User: The target is the inhibitor I9 domain-containing protein from Tremella mesenterica: MSDQKQVIIRFRKSASEEEKQHVLESLKAKGAKVVNTDNVDSQFFPFVVVTLPENQYGALAQDFSSGDHPVVQHIEEDQKVSIQ
The starting binder is a nanobody: QVQLQESGGGSVQAGGSLTLSCAASGYTFSKAEMGWFRQAPGKENEGVAAIDPKGDDITYADSVKGRFTISRDNAKDTVYLRMNSLKPEDTAIYYCASDTIGRSGLDQHIYWGQGTQVTVSS

Computed backbone of the complex, before any changes:
């Protein structure tokens, strides 16, 4: 009964294309599916939207929410899009 | 509704300084990415500076590094651009921008102010 959560992943503005791709591949290995990458290459506001199994989200949010991750600035659940 | 209002623009001689302000309302400013963009006549819009919600992740365009400083005051819902050592090439309309994706269920993720003119004479 692993539910999927739609999640916004904001990258640090200094993150390289290669670093962002590495993070995405790591997430896919944990069951993530990419929903939207239109803004991954944004110079000033880079982010992607993925879905994640709910049992993976808590650990990843904990890792990313510490503010110490060198590539990911912020992760949060995209609840408004899910309700839509 | 989201409103962004720039102020502080004007005319200045080369080498001078200006500080732009952008007052925000209608959303949770303290959770939004903020940025400054500019558009010179006949040119495309270009990013100038951006700052994350906490003020810890800041970037600048190469053309303004060392001369411009972005900052924010989340208690006042305001973002600033301090511009020093201004050059004629900095002449443009400066726009405040806010990226609100995932923050409040708004129908678009980037909101723009009306712009403020900065003119630098040589």
């Amino acid at each position: 009964m692993s539910d999927q959560k739609q999640v916004i992943i904001r990258f640090r503005k200094s993150a390289s294309e290669e670093e962002k791709q590495h993070v995405l591949e790591s997430l896919k290995a944990k069951g993530a599916k990419v929903v939207n990458t239109d803004n991954v290459d944004s110079q000033f506001f880079p982010f992607v939207v993925v879905t994640l199994p709910e049992n993976q989200y808590g650990a990843l949010a904990q890792d990313f929410s510490s503010g110490d991750h060198p590539v990911v600035q912020h992760i949060e659940e995209d609840q408004k899009v899910s309700i839509q | 509704q989201v409103q962004l209002q720039e102020s502080g623009g004007g005319s200045v001689q080369a080498g001078g300084s200006l500080t732009l302000s952008c007052a925000a309302s209608g959303y949770t400013f303290s959770k939004a990415e903020m940025g400054w963009f500019r558009q010179a006549p006949g040119k495309e819009n270009e990013g100038v500076a951006a700052i994350d919600p906490k003020g810890d992740d800041i970037t600048y365009a190469d053309s303004v590094k060392g001369r411009f400083t972005i900052s924010r005051d989340n208690a006042k819902d305001t973002v600033y651009l301090r511009m020093n050592s201004l050059k004629p090439e900095d002449t443009a309309i400066y726009y405040c921008a806010s990226d609100t994706i995932g923050r409040s269920g708004l129908d678009q993720h980037i909101y723009w102010g009306q712009g403020t003119q900065v003119t630098v004479s040589s």
What does the site look like?

Model: The target's strands supply I8, R10, F47, Q73, H74 and E76, and its loops add R12, K13, Q43, F44, F45, D78 and Q79. Numbering runs sequentially along each chain, with no antibody scheme. Every structure here, and every gain, loss or lack of change, is computed rather than measured.

User: The binder's E33, in CDR1, forms a salt bridge with the target's K13, lies against F45 and hydrogen-bonds to Q73. What does E33Y do?

Model: It is predicted to be harmful, and no reliable pose emerges. Tyrosine adds bulk and removes the charge that pairs with K13, and either could be responsible. The starting design remains the template, the best so far, on which each step builds.

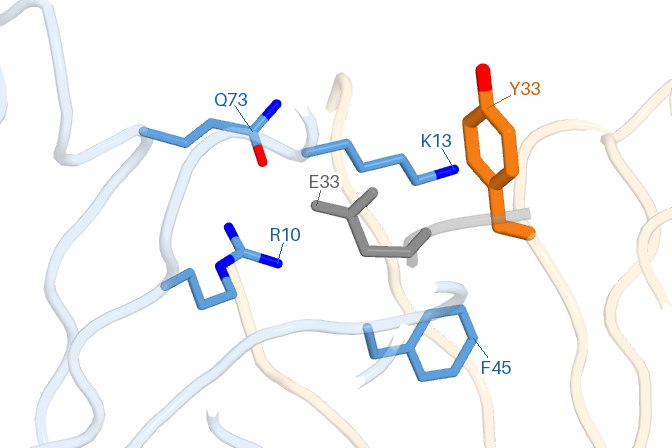
E33Y near the target's R10, K13, F45 and Q73, with the old side chain gray, the new one orange and target residues blue. The close-ups each come from a single predicted structure, whose polar contacts are dashed; a bond that most other predictions lack is treated as absent in the text.

User: What about I51W/D52E/D57L in CDR2? I51 grazes the target's K13, and D52 grazes K13 and Q73. D57 rests on R12 and K13, hydrogen-bonding to Q73 and the K13 backbone.

Model: Predicted binding is reduced, and the binder's placement becomes uncertain. Leucine cannot make D57's side-chain hydrogen bonds, but three simultaneous replacements leave the cause open.

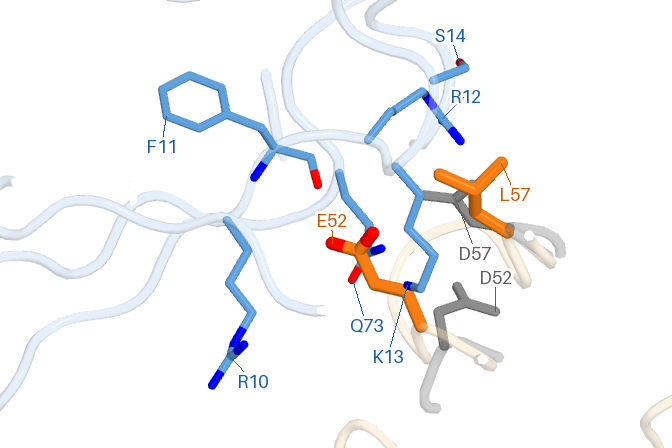
D57L and D52E laid onto the template's pose, near the target's R12, K13 and Q73.

User: And D57G alone, at that same contact with the target's R12, K13 and Q73?

Model: This variant is predicted to bind more weakly, again without a dependable pose. An acidic, hydrogen-bonding side chain probably suits this basic loop, and glycine may also loosen CDR2.

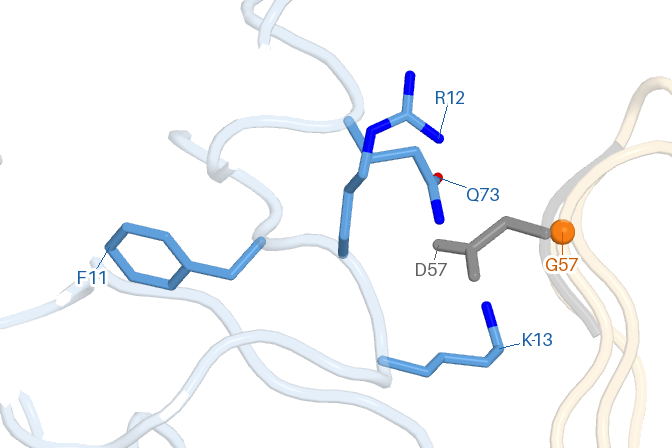
D57G laid onto the template's pose, near the target's F11, R12, K13 and Q73.

User: D52 only brushes the target's K13 and Q73. How does D52T fare?

Model: The replacement is predicted to be harmful, leaving no convincing complex. Such light contacts explain little, though aspartate may support the loop's shape or complement the nearby positive charge.

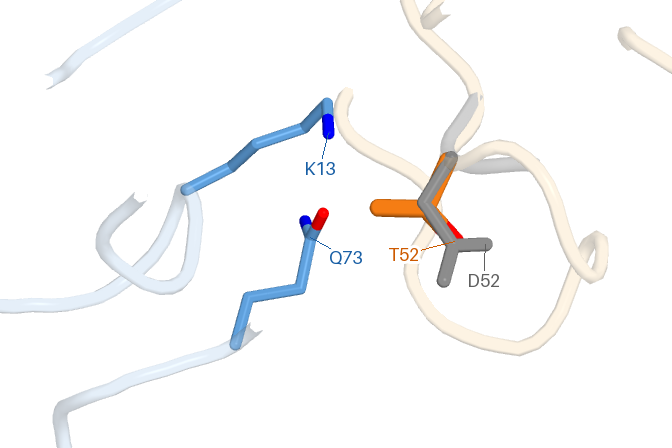
D52T laid onto the template's pose, beside the target's K13 and Q73.

User: What if that position, at the edge of the target's K13 and Q73, takes D52W?

Model: Predicted binding is reduced, with no settled pose. Since small threonine and large tryptophan both lose, something particular to aspartate seems to matter beyond size. The template is still the starting design.

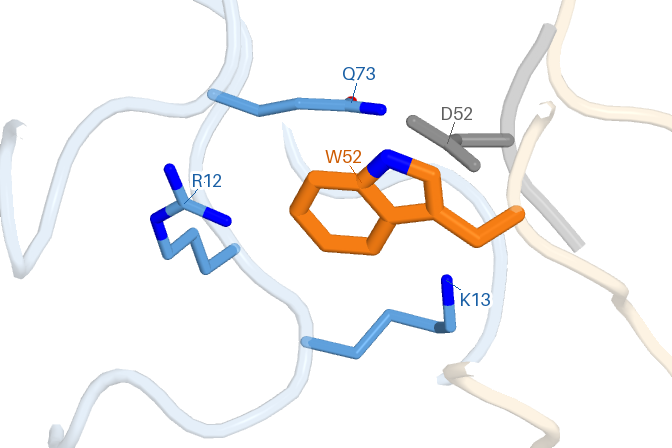
D52W near the target's R12, K13 and Q73.

User: In CDR3, D99 makes a salt bridge with the target's R10 and leans on F45. What happens with D99L?

Model: It is predicted to bind more tightly and becomes the template. L99 nestles against R10, F45 and F47. Elsewhere, the binder's T59 gains a hydrogen bond to the target's Q43 and A97 meets F45, while E33 and D57 lose their bonds to Q73. Covering the two aromatic rings with a hydrophobic side chain is probably worth more than the salt bridge.

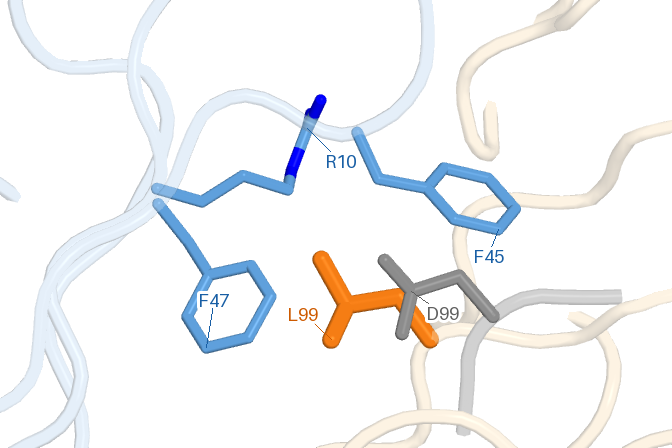
D99L with the target's R10, F45 and F47.

User: The binder's A50 sits against the target's K13 and F44. What does A50Y do?

Model: Predicted binding is sharply reduced, and no credible pose remains. Alanine already reaches both residues, so there is probably no room for a ring.

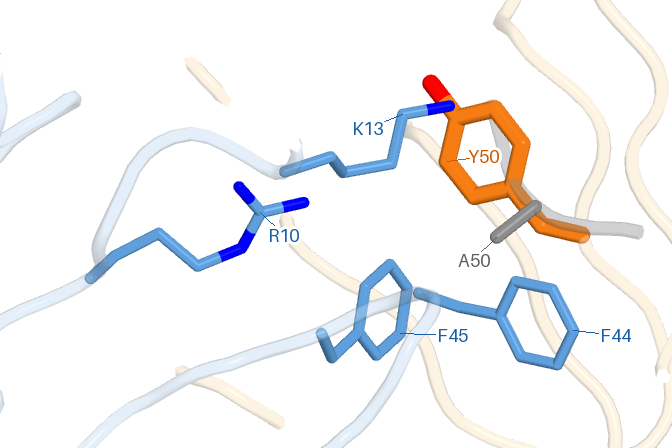
A50Y among the target's R10, K13, F44 and F45.

User: How about I58P/S98A/L99Y? I58 skims the target's K13, S98 skims F45, and L99 contacts R10, F45 and F47.

Model: Together they are predicted to be harmful. Y99 keeps leucine's partners, but P58 and A98 make no lasting contact, and the binder's D57 loses its hold on the target's K13. Proline may distort the backbone beside D57, although no single replacement can be blamed.

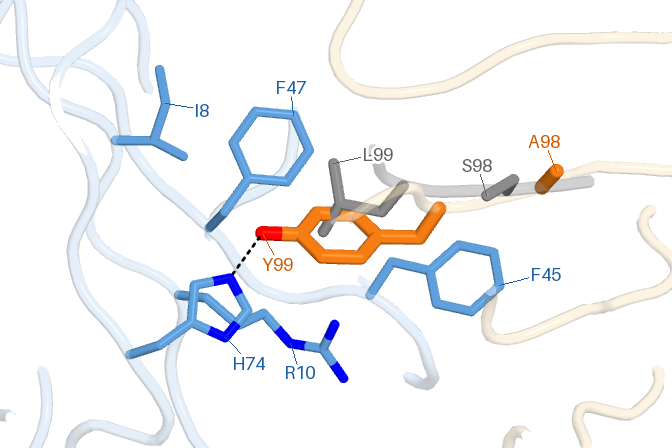
L99Y and S98A near the target's I8, R10, F45 and F47.

User: The binder's T59 touches the target's K13, Q43 and F44, with a hydrogen bond to Q43. What comes of T59F?

Model: The variant is predicted to bind more weakly. F59 touches the same residues, but the hydrogen bond disappears, as does one from the binder's Y60 backbone to Q43. Extra hydrophobic surface apparently cannot make up for those bonds.

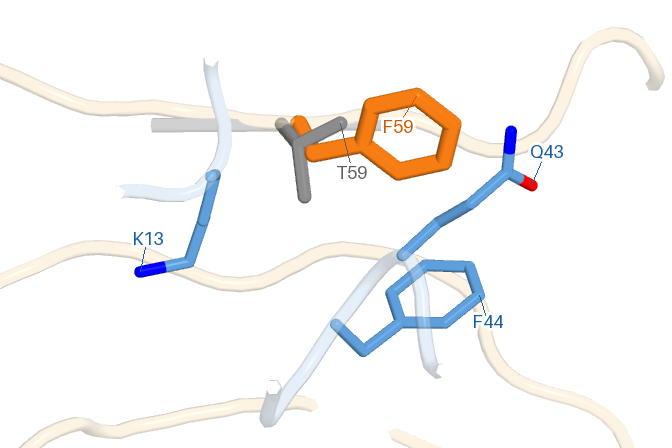
T59F beside the target's K13, Q43 and F44.

User: K31, in CDR1, has no consistent contact with the target. What about K31R?

Model: Predicted binding is essentially unchanged, so the template keeps lysine. R31 forms a salt bridge with the target's E76, and the binder's G102 gains a backbone hydrogen bond to Q79. These contacts may be too exposed to water to add much.

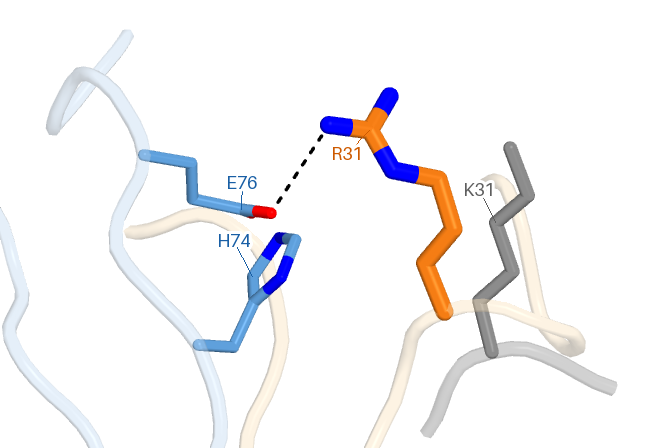
K31R near the target's H74 and E76.

User: What does E33D/P53L/R103Y do? In the template, E33 pairs with the target's K13 and lies against R10 and F45. P53 just reaches R10, and R103 just reaches Q79.

Model: The combination is predicted to be helpful, and all three enter the template. D33 forms salt bridges with both R10 and K13, stays against F45 and hydrogen-bonds to Q73. L53 lightly touches R10, Q73 and H74, and Y103 brushes Q79 and V81. The shorter acid may fit better between the two positive charges, but its share of the gain is not isolated.

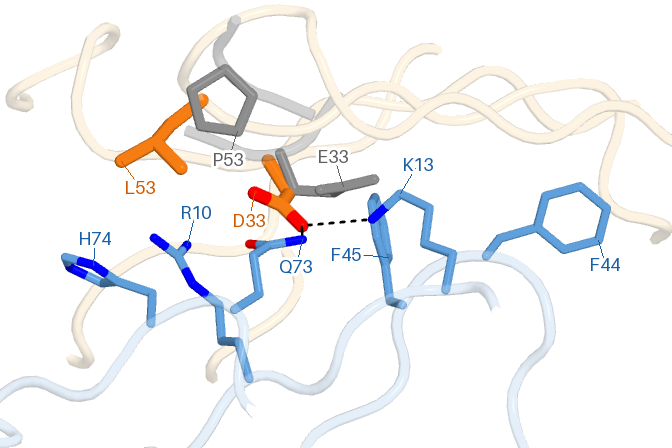
E33D and P53L near the target's R10, K13, F45, Q73 and H74.

User: L99 now lies against the target's R10, F45 and F47, and its backbone hydrogen-bonds to R10. How does L99W fare?

Model: It is predicted to bind far more weakly, with no trustworthy pose. Tryptophan is hydrophobic too, but probably too bulky for the space leucine fills.

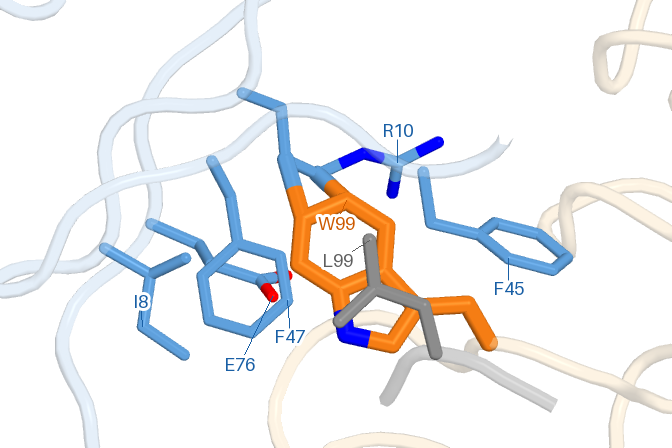
L99W near the target's I8, R10, F45 and F47.

User: And D33S, where the aspartate bridges the target's R10 and K13 and contacts F45 and Q73?

Model: Predicted binding is greatly reduced. The pose shifts: S33 hydrogen-bonds to the target's E76, while the binder's D57 gives up its bond to the K13 backbone and pairs with R10. With both serine and tyrosine losing here, negative charge at 33 likely holds the binder in register.

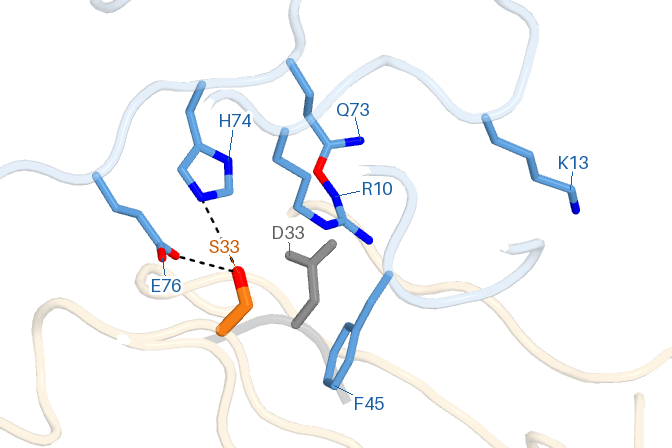
D33S with the target's R10, K13, F45, Q73 and E76.

User: A50 still rests on the target's K13 and F44. What about A50F?

Model: This is predicted to be very harmful, and the binder finds no clear placement. Phenylalanine lacks tyrosine's hydroxyl yet fares similarly, which points to the ring's bulk.

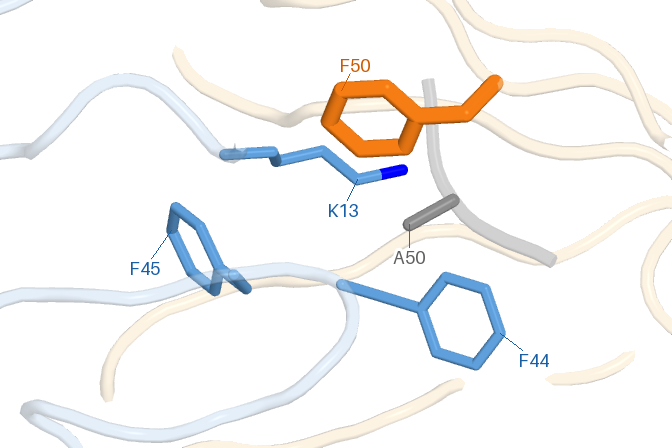
A50F beside the target's K13, F44 and F45.

User: G105, in CDR3, makes only glancing contact with the target's K80 and V81. What does G105A do?

Model: It is predicted to be harmless but brings no clear gain, so glycine stays. A105 has no persistent target contact, suggesting that this position is peripheral.

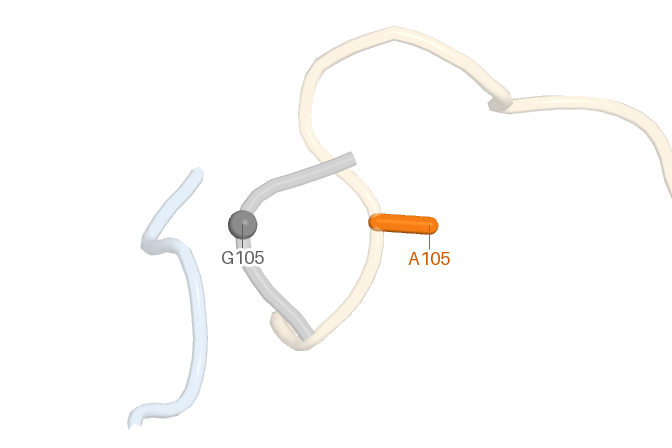
G105A with the old binder laid onto the new pose, and no target residue close enough to draw.

User: The binder's G102 grazes the target's D78 and Q79. What happens with G102K?

Model: Predicted binding is greatly improved, and this becomes the template. K102 lies against D78 and hydrogen-bonds to it through the binder's backbone, while the binder's A50 gains contact with the target's F45. Replacing glycine may steady the loop. Positive charge could also suit D78, although no salt bridge appears.

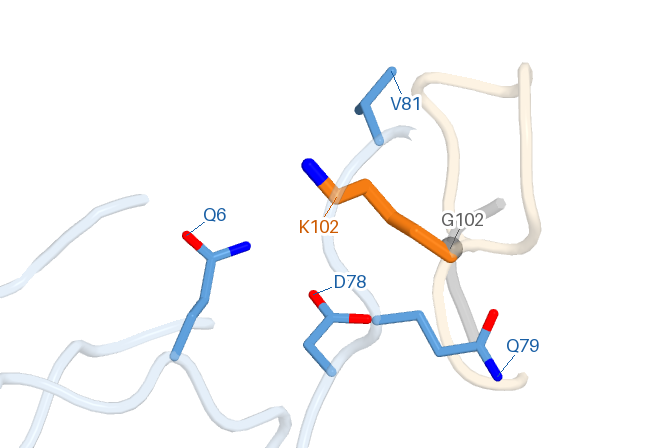
G102K near the target's Q6, D78, Q79 and V81.

User: With L99 against the target's R10, F45 and F47, what does returning to aspartate, L99D, do?

Model: The variant is predicted to bind much more weakly, and its pose is unresolved. This agrees with the earlier step in the opposite direction: burying a charge against the phenylalanines probably costs more than pairing with R10 returns.

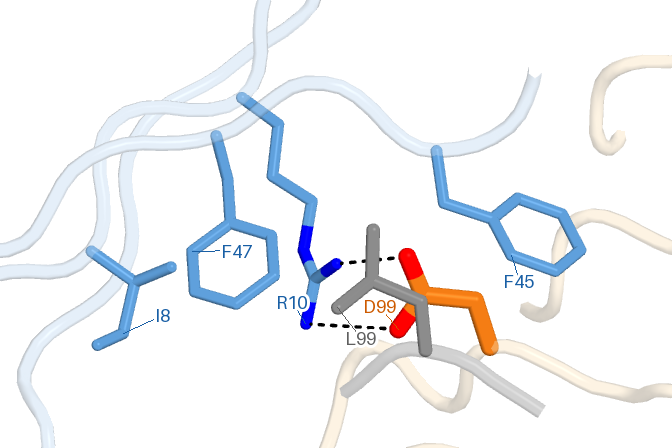
L99D near the target's I8, R10, F45 and F47.

User: And L99P, at the same contact with the target's R10, F45 and F47?

Model: Proline is predicted to be strongly harmful. P99 keeps F45 and F47 but loses R10. The binder's K31 also loses its backbone hydrogen bond to R10, A50 leaves F45, and D57 leaves R12. Proline probably fills the space less fully and constrains the CDR3 backbone.

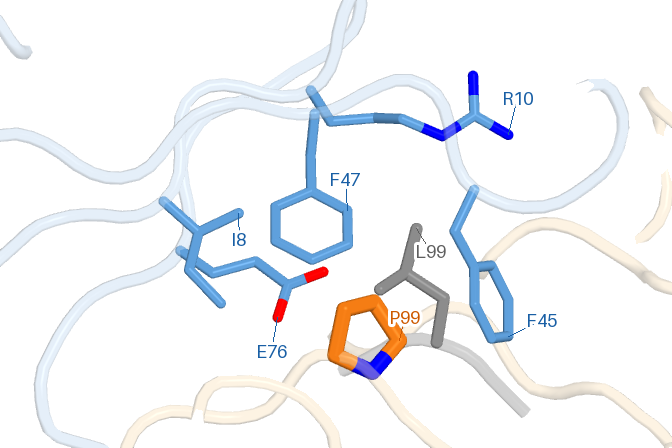
L99P with the target's I8, R10, F45 and F47.

User: Which design is best overall, and what does this target want?

Model: The best carries E33D/P53L/D99L/G102K/R103Y and is predicted to bind far more tightly than the start, with a confidently modelled interface: QVQLQESGGGSVQAGGSLTLSCAASGYTFSKADMGWFRQAPGKENEGVAAIDLKGDDITYADSVKGRFTISRDNAKDTVYLRMNSLKPEDTAIYYCASLTIKYSGLDQHIYWGQGTQVTVSS

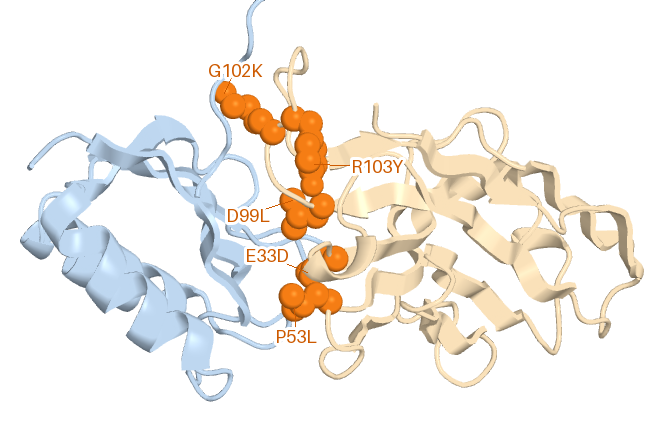
The whole final complex, with the target pale blue, the binder pale orange and side chains that differ from the start as orange spheres.

The predictions favor hydrophobic cover for the target's F44, F45 and F47, supplied by the binder's L99 together with F37, A50, A97, H109 and I110. Fit matters: leucine is preferred at 99 and small alanine at 50.

Around the target's R10, R12, K13 and Q73, they favor acidic binder residues, with aspartate at 33, 52 and 57. Threonine at 59 keeps the hydrogen bonds to the target's Q43, and lysine at 102 suits the stretch around D78. Positions 31 and 105 tolerate the conservative replacements tried, while the separate value of L53 and Y103 is unknown.

The replacements to avoid, by these predictions, are aromatic rings at 50 or 59, loss of the acid at 33, 52 or 57, and tryptophan, aspartate or proline at 99.